# Minibinder designs against an Rrf2 family transcriptional regulator

Target, a bacterial Rrf2 family transcriptional regulator: MQLAKGIEWTTHICTILAVLPEGKGLSVDALAEFFELPSGYLSKQMQLLRRAGIAASVRGKSGGYRLARPVDTITLLDIVQAIEGRGPAFRCTEIRQNGPCALKRSDCKRPCEIASAFAAAEDVYHQALAAKSLANIMQEAAANSTPEHMIEIANWVQAQIA

Starting binder: SEEEKKFVAEIAKKFVKFLVDFLAKIISDGANSEEAERKAPELKEIFEEHAELVKSIDDPSKEKIEKLRKLLERLEELKKQ

Computed backbone of the complex, before any changes:
């Protein structure tokens, strides 16, 4: 399985937005510069996060985007669903009803064993993502980073919102 | 127990809240904060130890709960400095 690049990128962006002082935001251009990402693509991703209630706009000279709610209320599943949508990844085409040995529609009232197996696996995947909050991610990142690097990032952000 | 799992979750929320507030203060105060540089080594140790303790969150022992409580005390003391 390969997740969209926007999921990885927006997750990193959310960790940066989480440390913004109250009333401050970061522009798409600043975020694109920080991560060296395409600003047009990033703008679309930020709109998806805003629509999902994960990010919010900040007006004014120091405007841009901020997180819309606390980091402990945002899960990896929330971000995945904002970027990729809520539909199942596996879509059964019900091919049992095709071909020379086709089953009748009346005999296919339940999903087939193959579709059921993929759905069960997807449920486990979603549960794992829902159990991991942005707060968990940030705490683990802090434990695995250096304080000097975290301060370096904070200073860069401060220069952008000054 | 479920009560112990709730306590672990509450401690984690307090740790992240402190981290967010700490970094936001550095951003507001500007570059080269002397307070941030002074506190950073102990803060890193606290977060590393917390991360290690919560890797097995399904059934925390009394020993893990007491260690988490002591880590919270260290964090609160660092906050006052």
């Amino acid at each position: 399985m390969q997740l969209a690049k926007g999921i990885e990128w927006t997750t990193h962006i959310c960790t940066i937005l989480a440390v913004l002082p109250e009333g401050k935001g970061l522009s798409v251009d600043a975020l694109a510069e920080f991560f060296e990402l395409p600003s047009g693509y990033l703008s679309k991703q930020m709109q998806l996060l805003r629509r999902a209630g994960i990010a919010a706009s900040v007006r004014g000279k120091s405007g841009g985007y901020r997180l819309a709610r606390p980091v402990d209320t945002i899960t990896l599943l929330d971000i995945v669903q904002a970027i990729e949508g809520r539909g199942p990844a596996f879509r059964c085409t019900e091919i049992r009803q095709n071909g020379p040995c086709a089953l009748k529609r009346s005999d296919c009232k339940r999903p087939c064993e193959i579709a059921s197996a993929f759905a069960a696996a997807e449920d486990v995947y979603h549960q794992a993502l829902a159990a991991k909050s942005l707060a968990n991610i940030m705490q683990e990142a802090a434990a695995n980073s250096t304080p000097e690097h975290m301060i370096e990032i904070a200073n860069w952000v401060q220069a952008q919102i000054a | 127990s479920e009560e112990e799992k709730k306590f672990v979750a509450e401690i984690a929320k307090k740790f992240v809240k402190f981290l967010v507030d700490f970094l936001a203060k550095i951003i507001s105060d500007g570059a080269n904060s002397e307070e941030a540089e002074r506190k950073a080594p102990e803060l890193k140790e606290i977060f590393e130890e917390h991360a290690e303790l919560v890797k097995s969150i399904d059934d925390p022992s009394k020993e893990k709960i007491e260690k988490l409580r002591k880590l919270l005390e260290r964090l609160e003391e660092l906050k006052k400095q």

All structures and outcomes here were computed, and none was confirmed by experiment.

Design 1. F15L and P41K replaced binder residues that only brushed target Q139 and P147, respectively. The design was predicted to bind far better and became the running best. K41 lay against P147, L15 made no lasting contact, and binder I27 gained a backbone hydrogen bond to target Q158, though binder K13 lost its salt bridge to target D72. Removing proline may have steadied the second helix, but neither replacement was tested alone.

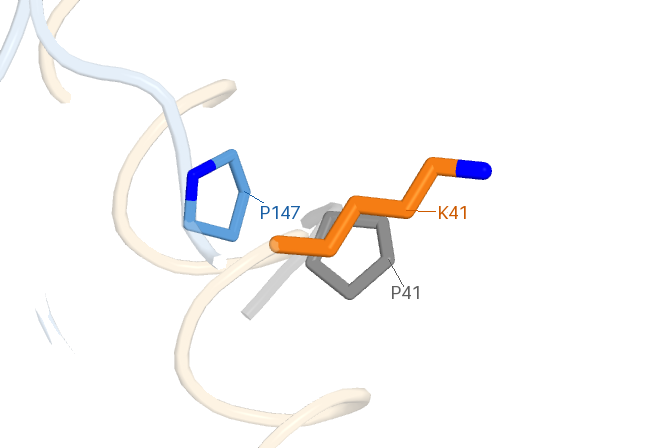
P41K beside target P147, with the old side chain gray, the new one orange and target residues blue. Throughout, dashed lines are the polar contacts of just the one model drawn; the text counts only contacts that most of the models share.

Design 2. L23R and A24V changed a leucine resting on target V19 and an alanine grazing target V19, L20 and P21. Computed binding went down sharply. No reliable pose emerged, perhaps because arginine put a charge against a nonpolar patch.

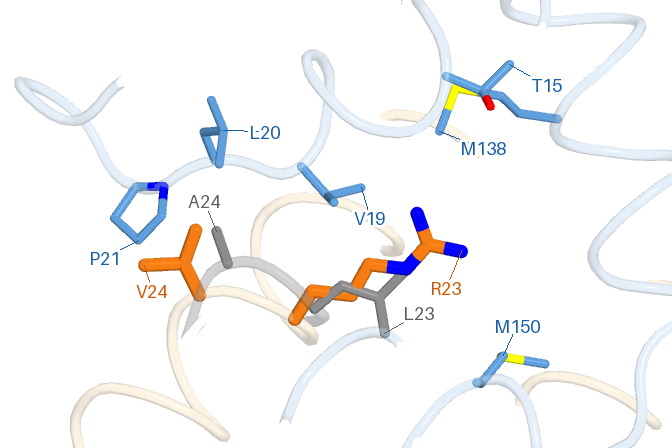
L23R and A24V, overlaid on the earlier pose, near target V19, L20, P21 and M138.

Design 3. V16N replaced a valine lying against target A135 and Q139, and A24N replaced the alanine near the target's L20–P21 loop. The pair ranked lower. N16 kept the same neighbors, while N24 hydrogen-bonded to the backbone of target V19 and L20. Partly burying a polar amide at 16 may have cost more than those bonds returned.

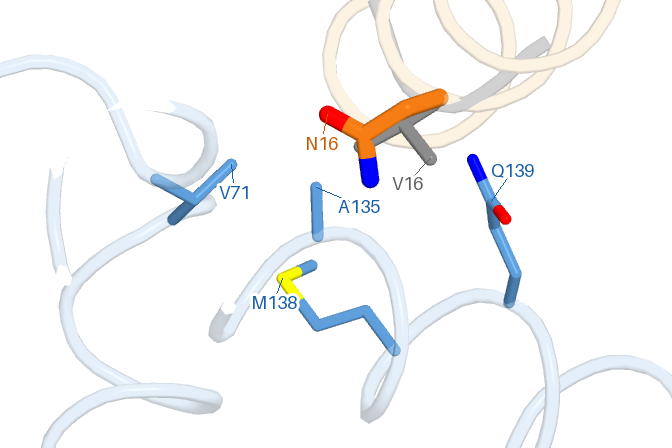
V16N with target V71, A135, M138 and Q139.

Design 4. V20I and H50N altered residues at the edge of contact, the valine with target A18, V19 and M138 and the histidine with target Q139. Computed binding stayed about level, and neither was kept. I20 reached target V71 and M138, but binder L19 lost M138 and A142, and binder I27 lost its hydrogen bond. The gains and losses may have canceled.

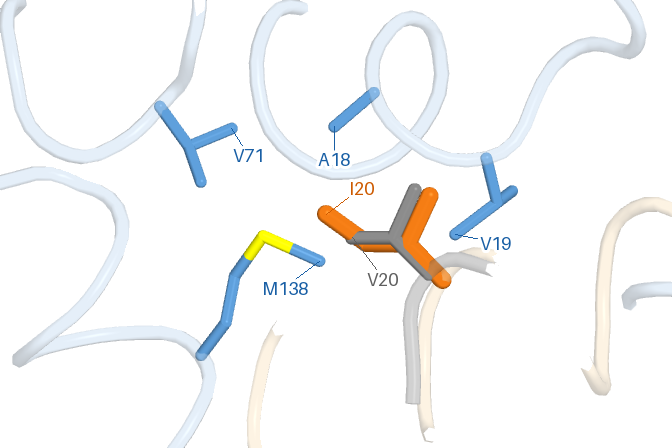
V20I among target A18, V19, V71 and M138.

Design 5. L15P replaced a leucine with no regular target partner, and E37K a glutamate skimming target P147. This design was predicted to bind far worse. P15 also stayed clear of the target and K37 only grazed target I151, so the contacts explained little. Proline lacks a backbone NH and probably disrupted the first helix.

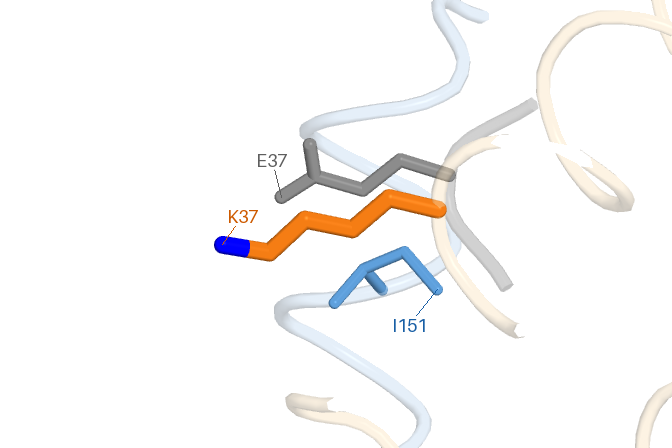
E37K near target I151.

Design 6. V20W and I27W replaced the lightly engaged valine and an isoleucine seated among target V19, P21, A154, V157, Q158 and I161. The design ranked far lower. It could not be placed on the target with confidence, suggesting that one or both tryptophans were too bulky.

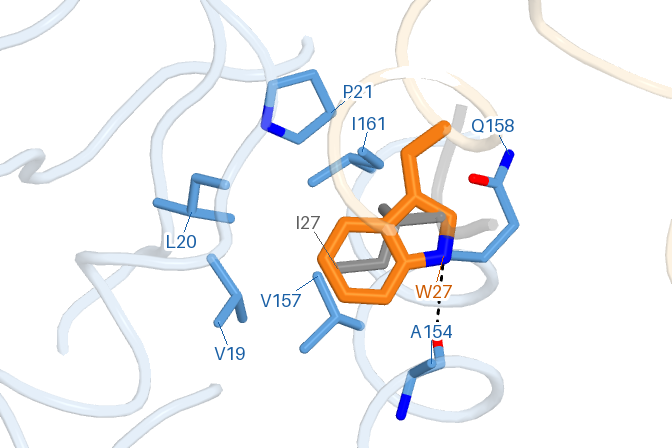
I27W with target V19, P21, A154, V157 and Q158.

Design 7. V20L and I27L put leucine at those same two binder positions. Computed binding again went down steeply. L20 settled against target A18 and V19, but L27 lost target V19 and I161, and binder L19 lost target M138. Both sites remained nonpolar, so shape was the likely problem, including the loss of branching next to the backbone.

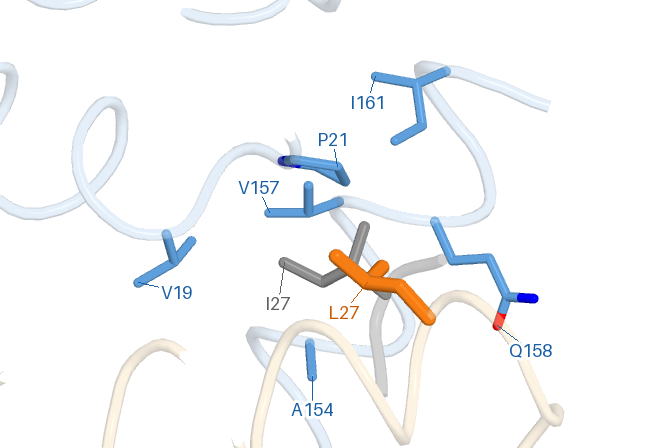
I27L with target V19, P21, A154, V157 and I161.

Design 8. A24R replaced the alanine bordering target V19, L20 and P21, while L43V shortened a leucine with no stable target contact. Predicted to bind better, this became the running best. R24 lay along V19 and L20 and hydrogen-bonded to the backbone of target A18 and L20, while V43 stayed off the target. Arginine can reach exposed carbonyls at a helix end, which may have helped, although its effect was not isolated.

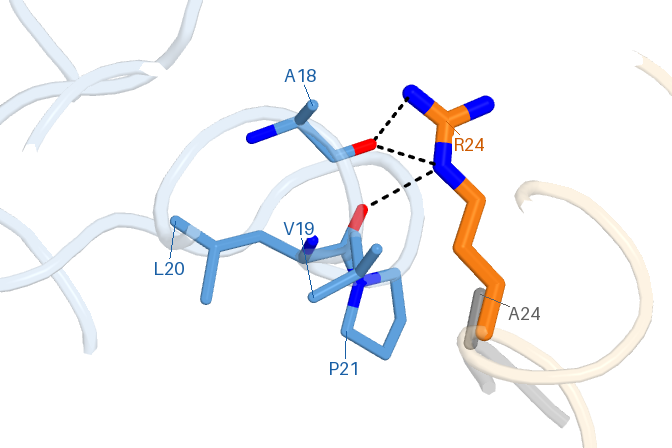
A24R alongside target A18, V19, L20 and P21.

Design 9. L19F changed a leucine touching target M138 and A142, and I27F changed the isoleucine between target P21 and the helix carrying A154. The result ranked far lower. The binding pose was uncertain, and a rigid ring may have crowded either site.

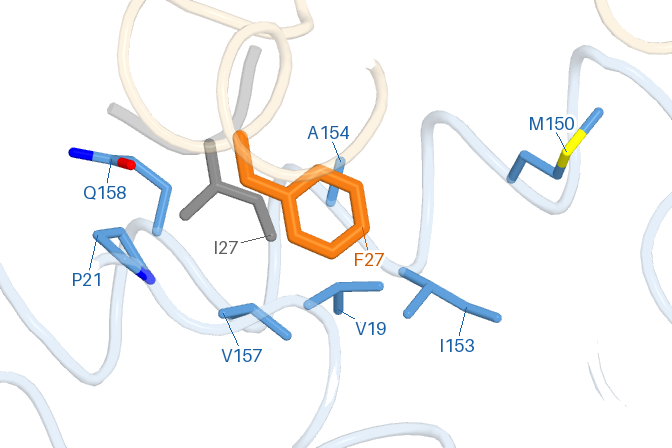
I27F with target V19, P21, A154, V157 and Q158.

Design 10. R24A removed the arginine bonded to the target backbone at A18 and L20, and A31G trimmed a loop alanine touching target I151. The ranking hardly moved, so the running best stood. A24 made only faint contact, but the backbones of binder G31 and S28 hydrogen-bonded to target N155 and Q158, respectively. Either these bonds compensated or the arginine had contributed little.

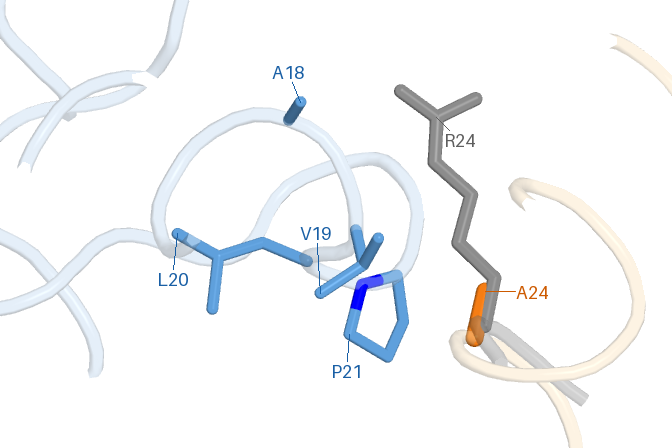
R24A alongside target A18, V19, L20 and P21.

Design 11. I26L replaced an isoleucine resting on target A154, and S56N a loop serine with no consistent target partner. Computed binding went up, and both were carried forward in the new running best. L26 covered target I151 as well as A154, and the backbones of binder S28 and A31 bonded to target Q158 and N155. Since N56 stayed off the interface, the leucine's broader nonpolar contact was the likelier cause.

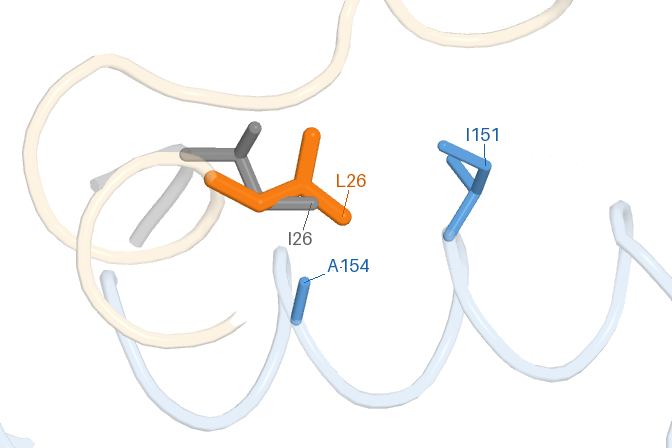
I26L with target I151 and A154.

Design 12. A12G replaced an alanine just within reach of target Q139, and K62E a third-helix lysine that did not engage the target. The design was predicted to bind about equally well and was set aside. G12 formed a backbone hydrogen bond to Q139, and E62 found no partner. Glycine's tendency to loosen helices may have offset the bond.

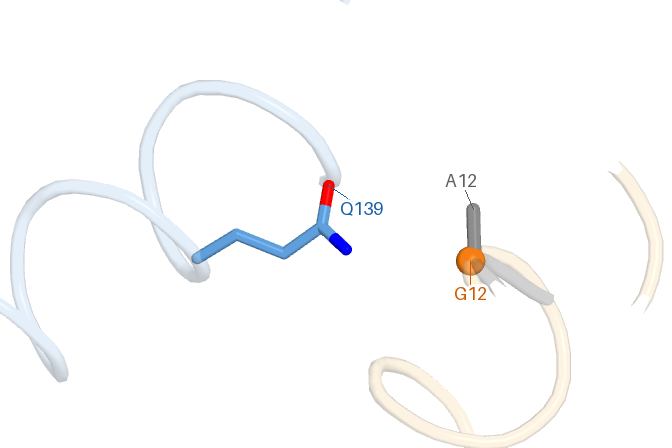
A12G next to target Q139.

Design 13. F22W enlarged a phenylalanine grazing target M150, while I27V shortened the isoleucine that touched target V19, P21, A154, V157 and Q158. Computed binding was essentially unchanged, and neither was adopted. W22 remained peripheral, and V27 held P21, A154 and V157 but gave up V19 and Q158. Valine branches like isoleucine, which may explain why it was tolerated.

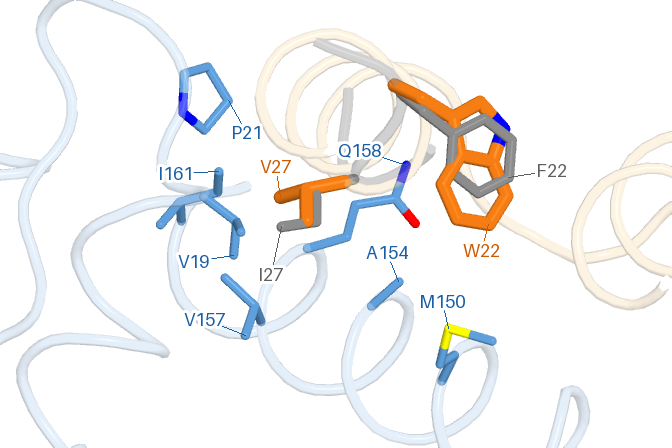
I27V and F22W with target V19, P21, M150, A154 and V157.

Design 14. L26D replaced the leucine covering target I151 and A154, and E48D shortened a glutamate lying against target A143. Predicted binding went down by a large margin. Both aspartates largely withdrew from those partners, and binder L19 and L23 lost contacts too. A short, charged side chain was probably a poor match for the nonpolar surface opposite position 26.

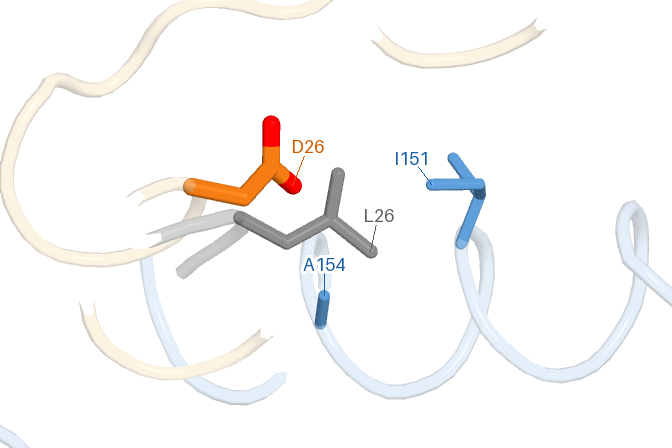
L26D with target I151 and A154.

Design 15. L23V shortened a leucine spanning target V19 and M150, and I27Y replaced the isoleucine beside target P21 and A154. Together they ranked lower. V23 kept only V19. Y27 reached target L20 and I153 but lost Q158 and its hydrogen bond, while binder L26 shifted from target I151 to M150. The ring may have nudged the helix out of its preferred seat.

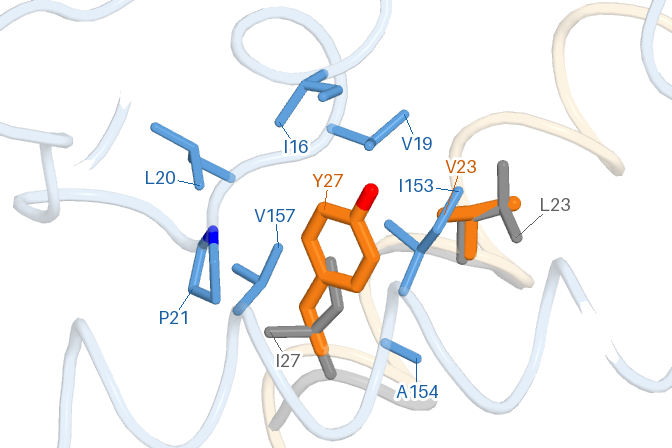
I27Y and L23V with target V19, L20, P21, I153, A154 and V157.

Design 16. V20F replaced the valine then skimming target A18, V71 and M138, and F47Y added a hydroxyl to a ring lying on target Q139, A142 and A143. The design was predicted to bind worse. F20 pressed against A18, V19, V71 and M138, and Y47 kept the old ring's partners. The contacts did not explain the drop, though crowding or a partly buried hydroxyl could have.

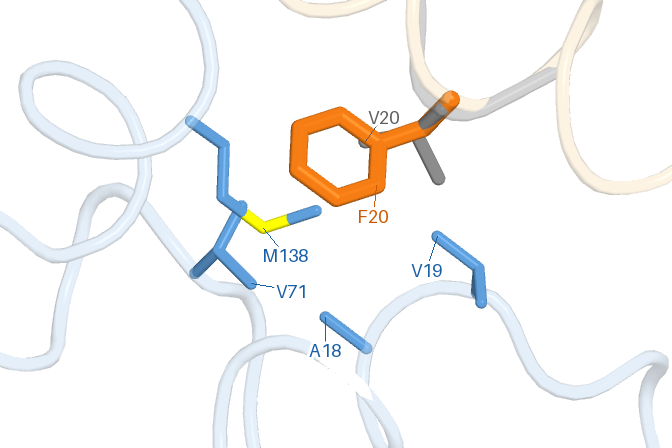
V20F among target A18, V19, V71 and M138.

Design 11 was the best overall, carrying F15L, A24R, I26L, P41K, L43V and S56N. It had a confidently modeled interface and was predicted to bind far better than the start.

Final binder: SEEEKKFVAEIAKKLVKFLVDFLRKLISDGANSEEAERKAKEVKEIFEEHAELVKNIDDPSKEKIEKLRKLLERLEELKKQ

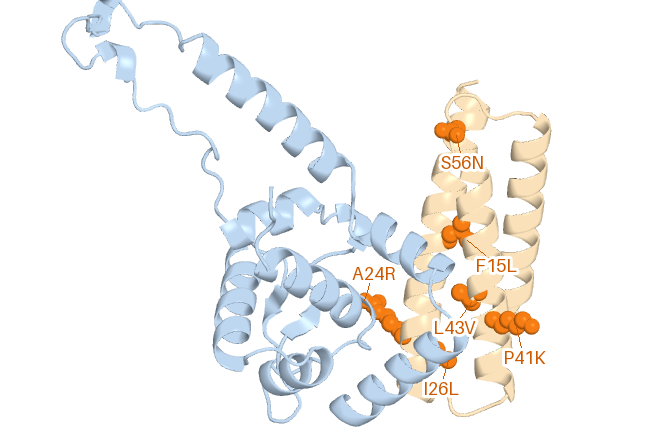
The final complex, with the target pale blue, the binder pale orange and side chains that differ from the start as orange spheres.

The predictions favor a largely nonpolar, aliphatic face on the binder's first helix: V16 against target A135 and Q139, L19 against M138 and A142, L23 against V19 and M150, and L26 against I151 and A154. Binder position 27, between target P21 and the A154–Q158 stretch, appears to suit isoleucine or valine, as does position 20. On the second helix, binder A40, K41 and K44 surround target P147, while binder F47 covers target Q139, A142 and A143.

Polar contacts in the favored model often involve backbone atoms. Binder R24 reaches the target backbone at A18 and L20, though it may be dispensable, and binder K44 does so at A143 and S145. Binder residues 27, 28, 31 and 32 bond to target Q158 or N155.

Judging from paired replacements, the predictions argue against aromatic rings or leucine at binder positions 20 and 27, polar or charged side chains at 16, 23 and 26, and proline within the contacting helices.